The binding site considered here places greasy and charged chemistry close together. Leucine, isoleucine and methionine side chains lie on the same face as arginine, lysine and several serines, so a binder must cover nonpolar surface without leaving nearby polar groups short of partners. The target is the phosphocarrier protein HPr from Lachnospiraceae, and the binder is a helical minibinder of 94 residues. All structures and binding outcomes described here come from computation, not from measurement.

Target sequence: MVERNVTILNKLGMHARASSKFVSFVYKFKCDITIIKDNKQANAKSILNLLMMSLNCGSEVTIRVEGQDEEEVLNNVINYIENMTD

Starting binder sequence: DDELEEIIKELFKIDDKKKIKKLVNKLIFKLDEVVDKKKGGDEEVEKEIEKIFKKYQVKLLKKIPKNKKEKANKLFKKLFKFIYKEFIKELKEQ

Structure prediction before any mutation:
């Protein structure tokens, strides 16, 4: 299991369309991927879970990855989030 | 967002969480695809979104017990309004 913090930087944050594209990206990884903010957690493969997190621009989240190639998967997910655009 | 969380909490009391999450993923993927293609003007996109909502409302209600369908229908309509507002949020920022 590996974790790293990342900040949501795009102006609209993790809104419905951004969540859809993010989930489509992470679907291909076999790892368990969890997004954590404060006392809330979301399965990164569930758009509904992500929407319930209310991840706005400036939100600091922890990305937790557990499974095969978890370090490489974490790097890919962090890089995706850092480069999200609206 | 307290409203979305309350809507989802009530839906999960009515039917299986895993099934609802899976169908909502499919719904939102389809809506995103329509907006990405942007065929026609804003009215044509809105009509297509409404057709997709109606289709998925039928799918979601079909799996709901008969004695809970009316309550579930109201909750899905509230959820769809939230999703729709989220989709137009990006259009207003362009």
């Amino acid at each position: 299991m590996v974790e790293r913090n990342v900040t949501i930087l795009n102006k609209l944050g993790m809104h419905a369309r951004a969540s859809s594209k993010f989930v489509s990206f992470v679907y291909k990884f076999k790892c368990d991927i969890t997004i954590i903010k404060d006392n809330k957690q979301a399965n990164a493969k569930s758009i509904l879970n992500l929407l319930m997190m209310s991840l706005n621009c400036g939100s600091e989240v922890t990305i937790r990855v557990e499974g095969q190639d978890e370090e490489e998967v974490l790097n890919n997910v962090i890089n995706y989030i850092e480069n999200m655009t609206d | 967002d307290d409203e979305l969380e309350e809507i989802i909490k009530e839906l999960f009391k009515i039917d299986d969480k895993k099934k609802i999450k899976k169908l909502v993923n499919k719904l939102i993927f389809k809506l995103d695809e329509v907006v990405d293609k942007k065929k026609g003007g804003d009215e044509e996109v809105e009509k297509e979104i409404e057709k997709i909502f109606k289709k998925y409302q039928v799918k979601l209600l079909k799996k709901i017990p008969k004695n809970k369908k009316e309550k579930a229908n109201k909750l899905f309509k509230k959820l769809f309004k939230f999703i729709y507002k989220e989709f137009i949020k990006e259009l207003k920022e362009q």

In the starting model, helix 1 of the binder lays L4 and I8 over the patch formed by target L48, L51 and M52, while binder E5 pairs with target K40. On helix 2, binder N25 hydrogen-bonds to target Y27 and the backbone of K45 and I47, binder F29 rests among target S20, V23, S24, Y27 and I47, and binder D32 and D36 form salt bridges with target R17 and K21. Helix 4 brings binder E86, F87 and E90 to the region around target H15, A16 and R17.

Each round applies two mutations to the baseline, the best design up to that point. Mutations always refer to the binder. Both chains have a K21, and other labels can coincide too.

Round 1 combines F12A with D32E and comes out far behind in the prediction. The variant cannot be placed reliably on the target. In the baseline, F12 only grazes target L48, whereas D32 bridges to target R17 and K21 and hydrogen-bonds to S20. Glutamate keeps the charge but its extra carbon may misalign that network. Removing the F12 ring could also loosen the binder's own fold.

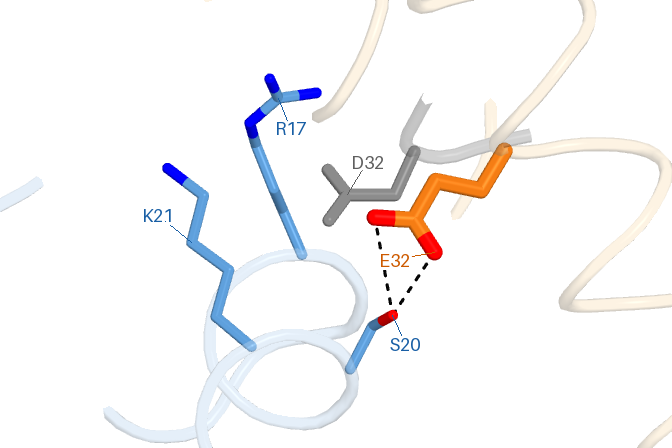
D32E beside target R17, S20 and K21, with the old side chain in gray, the new one in orange and target residues in blue. Throughout, dashed lines are the polar contacts of just the one model drawn; a bond that most other predictions lack is treated as absent in the text.

Round 2, F29L with F87Q, is predicted to bind much worse. No dependable complex emerges. F29 had covered the surface running from target S20 to Y27 and I47, and F87 had leaned on target A16 and R17. Leucine lacks the broad face of a ring and glutamine is polar, so either could give up useful burial.

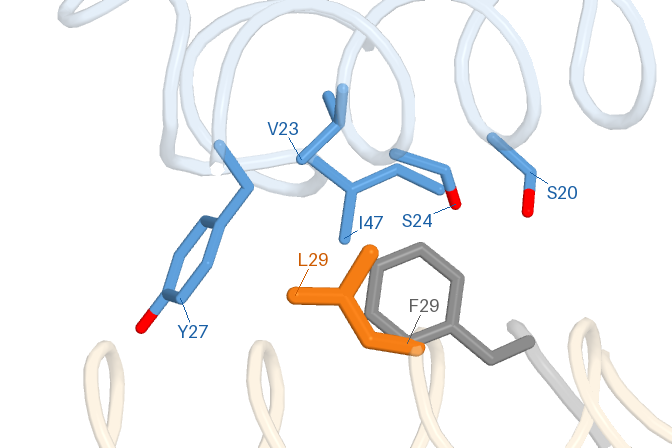
F29L with target S20, V23, S24, Y27 and I47.

In round 3, E5R and F29Y together leave predicted affinity far lower. The binding geometry becomes uncertain. E5R puts a positive charge where glutamate had paired with target K40, and F29Y adds a hydroxyl that may find no room or partner near target V23 and I47. The two effects cannot be separated.

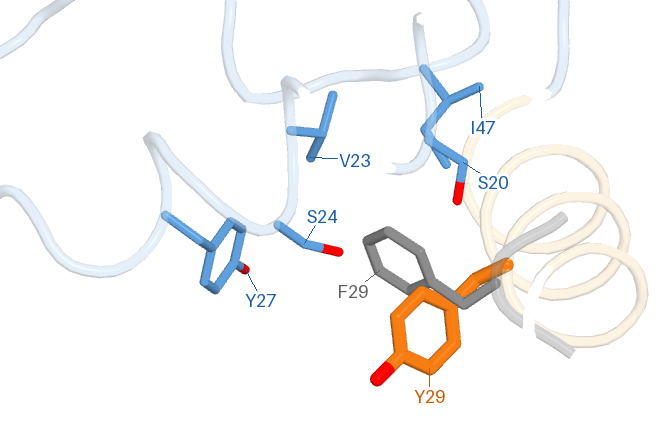
F29Y with target S20, V23, S24, Y27 and I47.

Round 4 pairs L79K with E90A and scores far below the baseline in the prediction. Its position on the target is unresolved. L79 lies at the edge of target L48, an unfavorable neighborhood for a lysine charge. E90 had touched target L12 and H15 and formed a salt bridge with R17, to which alanine offers no polar group.

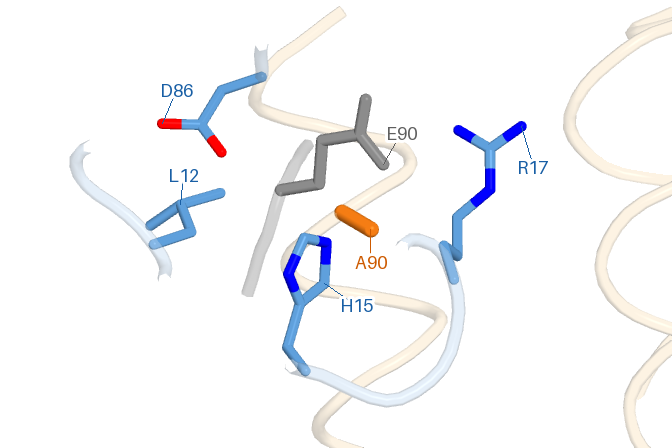
E90A, laid onto the earlier design's pose, with target L12, H15, R17 and D86.

Round 5 introduces K21V and E86L, a pair predicted to diminish binding. Valine sits more closely against target S46 than the lysine did. L86, however, only skims target A16 and L51, giving up the glutamate's hydrogen bond to the A16 backbone. Binder E90 takes over that bond but loses its salt bridge with target R17, while the contacts of binder L4 with target L51 and binder E5 with target K40 disappear. Losing an acceptor at position 86 plausibly starts this rearrangement.

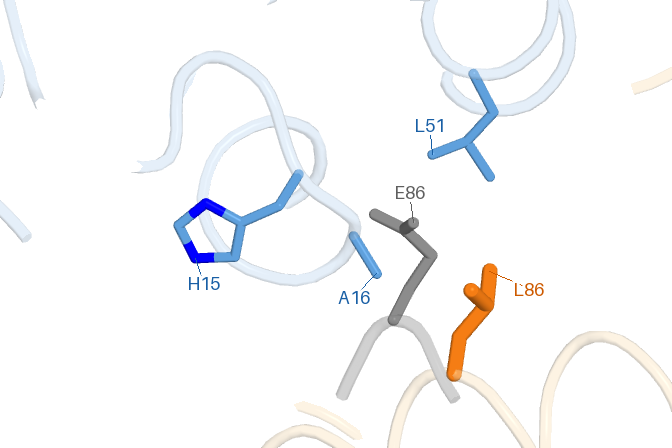
E86L with target H15, A16 and L51.

With N25E and E90R, round 6 falls far behind in the prediction. The model settles on no trustworthy arrangement. The N25 amide can both donate and accept hydrogen bonds, serving target Y27 and the backbone of K45 and I47, whereas a carboxylate can only accept. E90R meanwhile sets a positive charge next to target R17. Either may be disruptive.

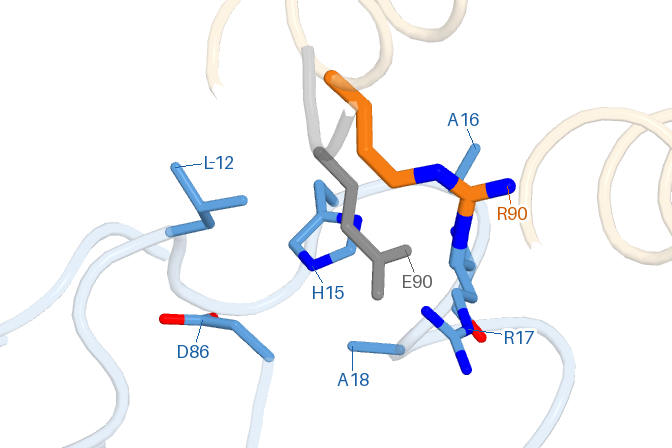
E90R with target L12, H15, A16, R17, A18 and D86.

Round 7 brings F12L and K89T, and predicted affinity is higher. Binder L12 lightly touches target L48 and N49, while T89 gives up the lysine's faint contact with target L12. Elsewhere, binder L79 closes onto target L48 as binder L4 withdraws from L51 and M52. A smaller hydrophobic residue at position 12 may let the helices settle differently, although neither mutation is isolated. Both are carried into the new baseline, in which binder K21 hydrogen-bonds to target N49 and binder E90 to target H15.

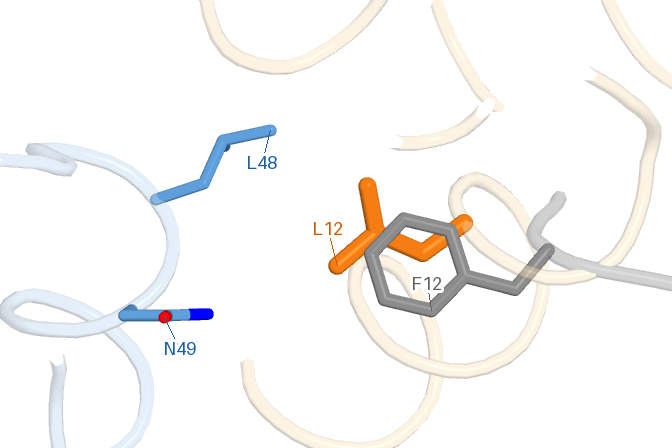
F12L with target L48 and N49.

Round 8, E5L plus V35E, is predicted to bind far worse than this baseline. No reliable complex is obtained. Leucine might preserve the contact of E5 with target M52, but not its salt bridge with K40. V35 had rested against target R17, and a glutamate there, though complementary in charge, may crowd the binder's acidic D32 and D36.

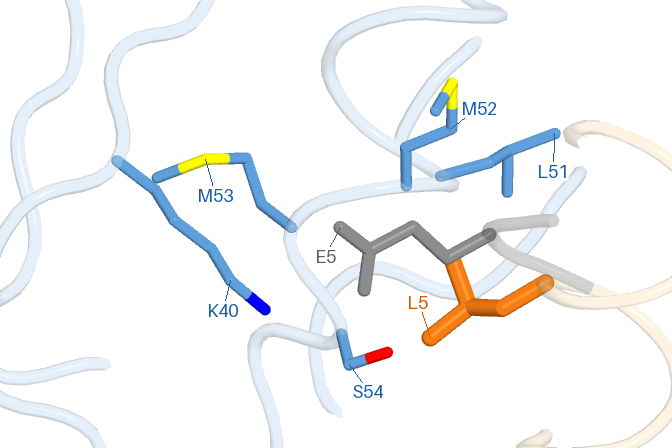
E5L with target K40, L51, M52, M53 and S54.

For round 9, L4Y with K21R, predicted affinity is much lower. Y4 makes firmer contact with target L51 than leucine did, but R21 loses the hydrogen bond to target N49 and only brushes S46, L48 and N49. Binder L79 also leaves target L48. The larger side chains may hinder close approach, though these modest contact changes do not fully explain so large a drop.

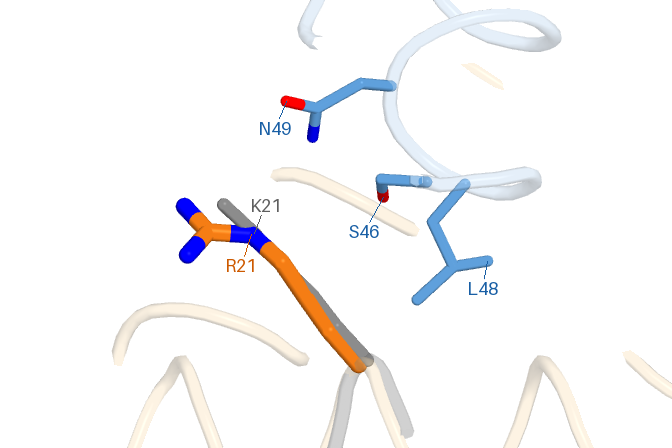
K21R with target S46, L48 and N49.

Round 10 applies K21A and E86D and finishes about level in the prediction. Alanine forfeits the hydrogen bond to target N49, which suggests that this bond is dispensable. The shorter D86 still reaches the backbone of target A16 and also lies against H15. The baseline is unchanged.

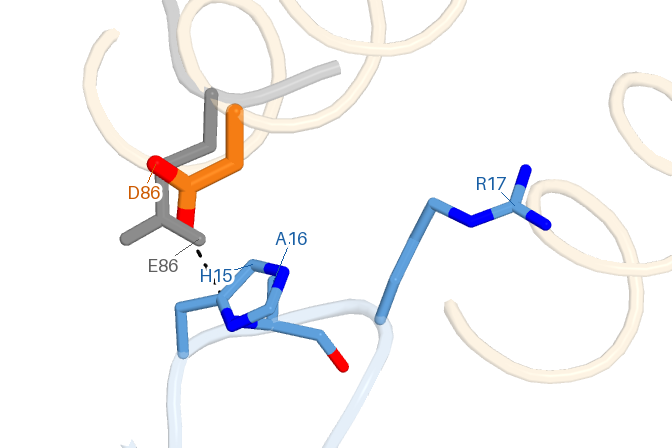
E86D with target H15, A16 and R17.

Round 11, with F87V and E90Q, scores far below the baseline in the prediction. Its placement on the target is unreliable. Both original residues engage target R17, F87 through its ring and E90 through a salt bridge. Valine shrinks the nonpolar cover and glutamine removes the charge, so the arginine probably loses support from two sides at once.

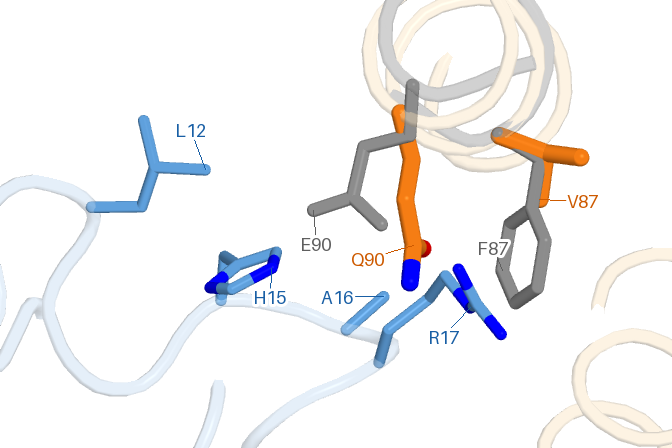
E90Q and F87V, laid onto the earlier design's pose, with target L12, H15, A16 and R17.

Round 12 joins K21A to E90S and comes out ahead in the prediction. A21 again has only light contact with target S46 and L48. S90 replaces the salt bridge to target R17 with a hydrogen bond and gives up the bond to H15, while binder L12 now meets target M52. Since K21A brought no gain alongside E86D, serine or the combination is the likelier source of the benefit. A short hydroxyl may engage the arginine with less crowding, and a charge at position 90 is evidently not required. Both mutations enter the baseline.

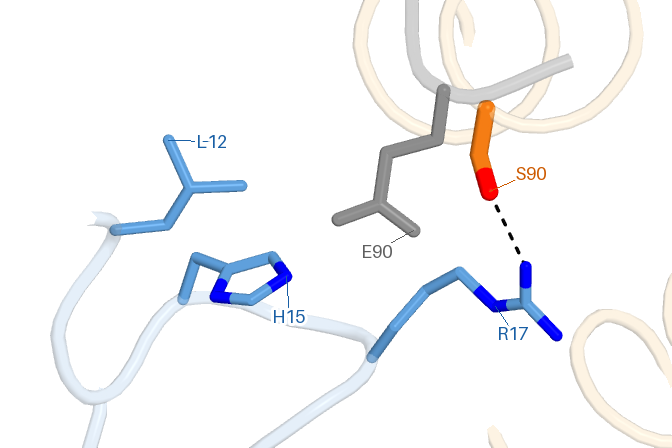
E90S with target L12, H15 and R17.

In round 13, K9Q with E86D is predicted to bind worse. Q9, like the lysine, only grazes target M52, and D86 retains the contacts with target H15 and A16. Binder F87 gains contact with target A16, but binder S90 loses its hydrogen bond to R17. That loss may contribute, although the contacts give no firm explanation.

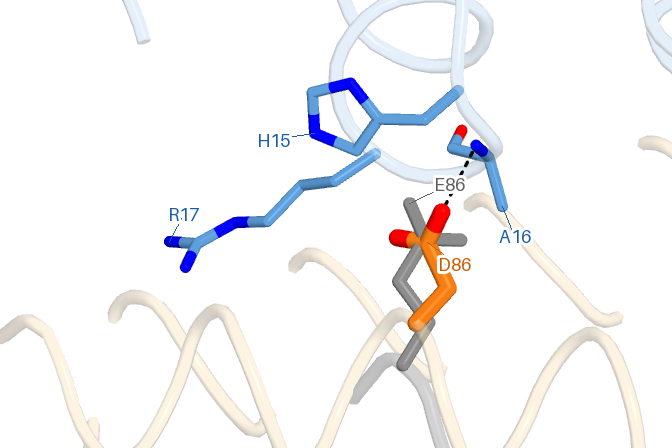
E86D with target H15, A16 and R17.

Round 14 makes V35A and K78M, and predicted affinity is lower. Alanine scarcely reaches target R17, against which valine had rested, and binder L12 slips away from target M52. Position 78 has no lasting contact with the target as either residue. Reduced cover of the arginine is the more direct explanation, but an indirect effect of methionine remains possible.

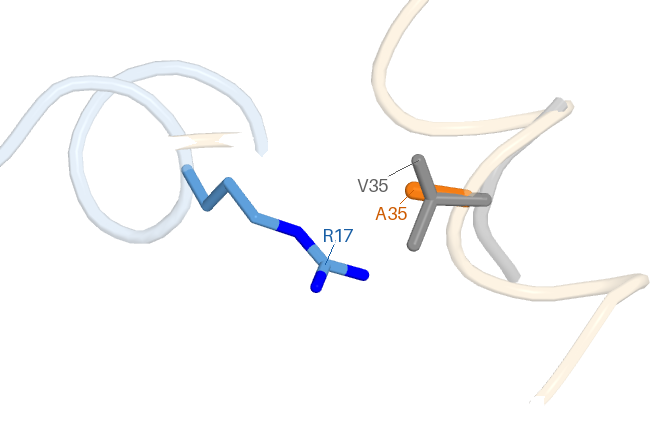
V35A with target R17.

Round 15 combines I8A and K69R and leaves predicted binding essentially unchanged. A8 still contacts target L48, L51 and M52, and position 69 stays off the interface. Binder L11 gains contact with target L48 and binder L12 with N49, while F29 loses target Y27. Neighboring leucines appear to compensate for the smaller side chain. Neither mutation is kept.

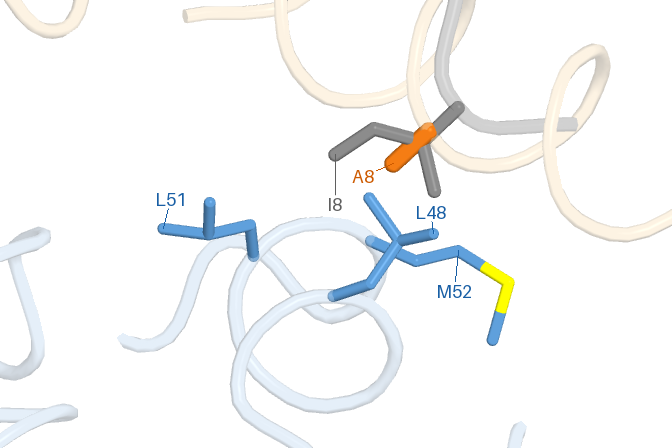
I8A with target L48, L51 and M52.

Round 16, I8A with E86D, roughly ties with the baseline in the prediction. Binder L11 and L12 make the same new contacts, and D86 adds a hydrogen bond to target H15. Binder N25 and F29 both lose target Y27, and the hydrogen bond to target R17 passes from binder S90 to Q94. These gains and losses seem to cancel, and the baseline stands.

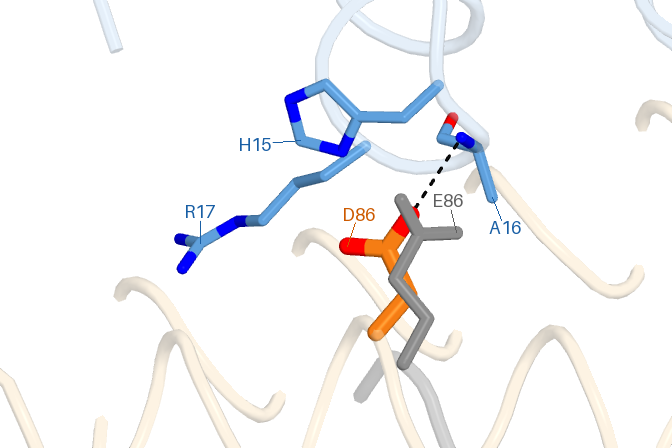
E86D with target H15, A16 and R17.

In round 17, L4E and K9Q produce no clear change in predicted affinity. L4 had no stable target contact in this baseline, and E4 merely skirts target L51. Q9 lies more closely against target M52. Both positions appear peripheral enough to accept polar residues, and neither mutation is retained.

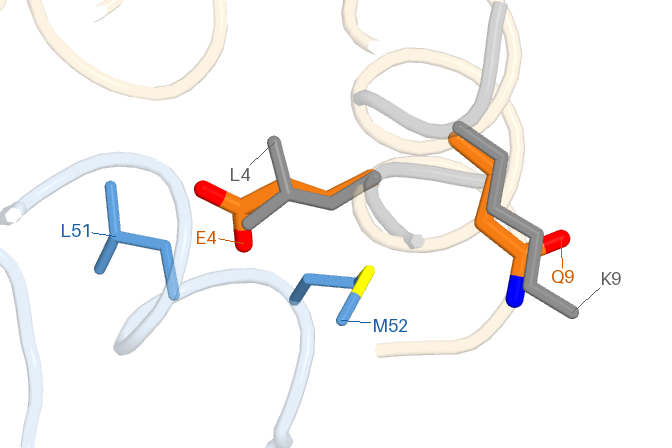
K9Q and L4E with target L51 and M52.

Round 18 pairs I8V with F87Q and is predicted to diminish binding sharply. V8 keeps target L48 and M52 but loses L51, and Q87 has only slight contact with target R17. Binder N25 loses its hydrogen bond to target Y27, and binder D32 loses its packing with target S20 and its salt bridge with target K21. Because position 8 tolerates even alanine, and every variant lacking F87 fares much worse, the missing ring is the likelier cause.

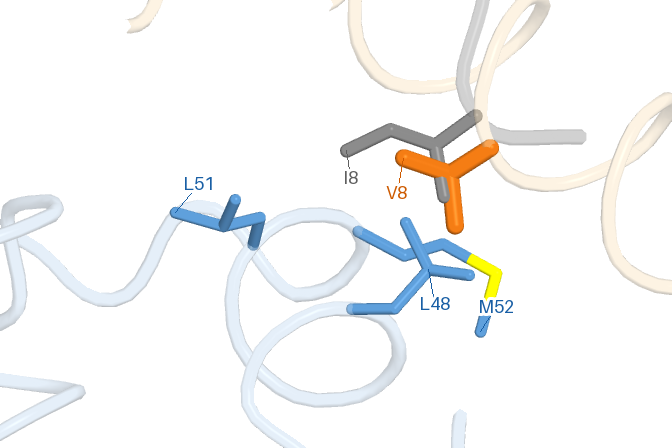
I8V with target L48, L51 and M52.

The best design overall is that of round 12, which carries F12L, K21A, K89T and E90S. It is predicted to bind better than the starting design, and its interface is modelled with confidence.

Final binder sequence: DDELEEIIKELLKIDDKKKIAKLVNKLIFKLDEVVDKKKGGDEEVEKEIEKIFKKYQVKLLKKIPKNKKEKANKLFKKLFKFIYKEFITSLKEQ

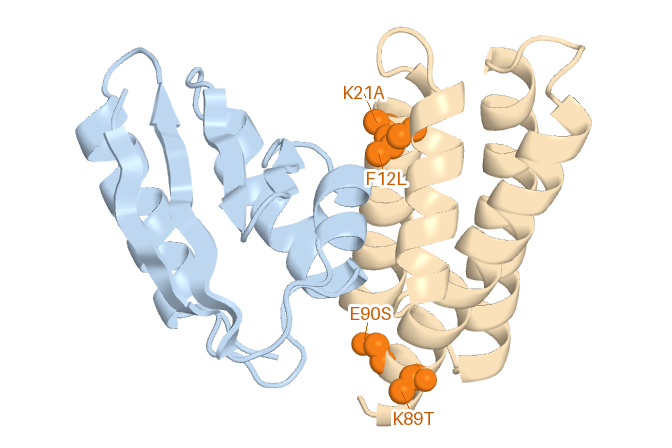
The whole final complex, with the target in pale blue, the binder in pale orange and side chains that differ from the start as orange spheres.

The predictions favor a binder that surrounds target R17 with mixed chemistry: acids at binder positions 32 and 36, which also reach target K21, nonpolar cover from V35 and F87, and a small hydroxyl at position 90. They also favor phenylalanine at 29 over target V23, Y27 and I47, asparagine at 25 for the target backbone, glutamate at 5 opposite target K40, and an acid at 86 for the backbone of target A16, where aspartate offers no advantage over glutamate. The patch of target L48, L51 and M52 is served by aliphatic side chains at binder positions 8, 12, 24 and 79, with some latitude in size at 8. Alanine suffices at binder position 21.

The changes to avoid, according to the predictions, are replacing F29 or F87, removing the acid at 5 or 86, lengthening D32, shrinking V35, and adding charge at 25, 35 or 79. Alanine, glutamine and arginine at 90, and the bulkier pairing of Y4 with R21, likewise appear only in designs predicted to bind much worse. Since every mutation is tested with a partner, these preferences remain inferences, best supported where different pairings agree, as they do for F29, F87 and E5.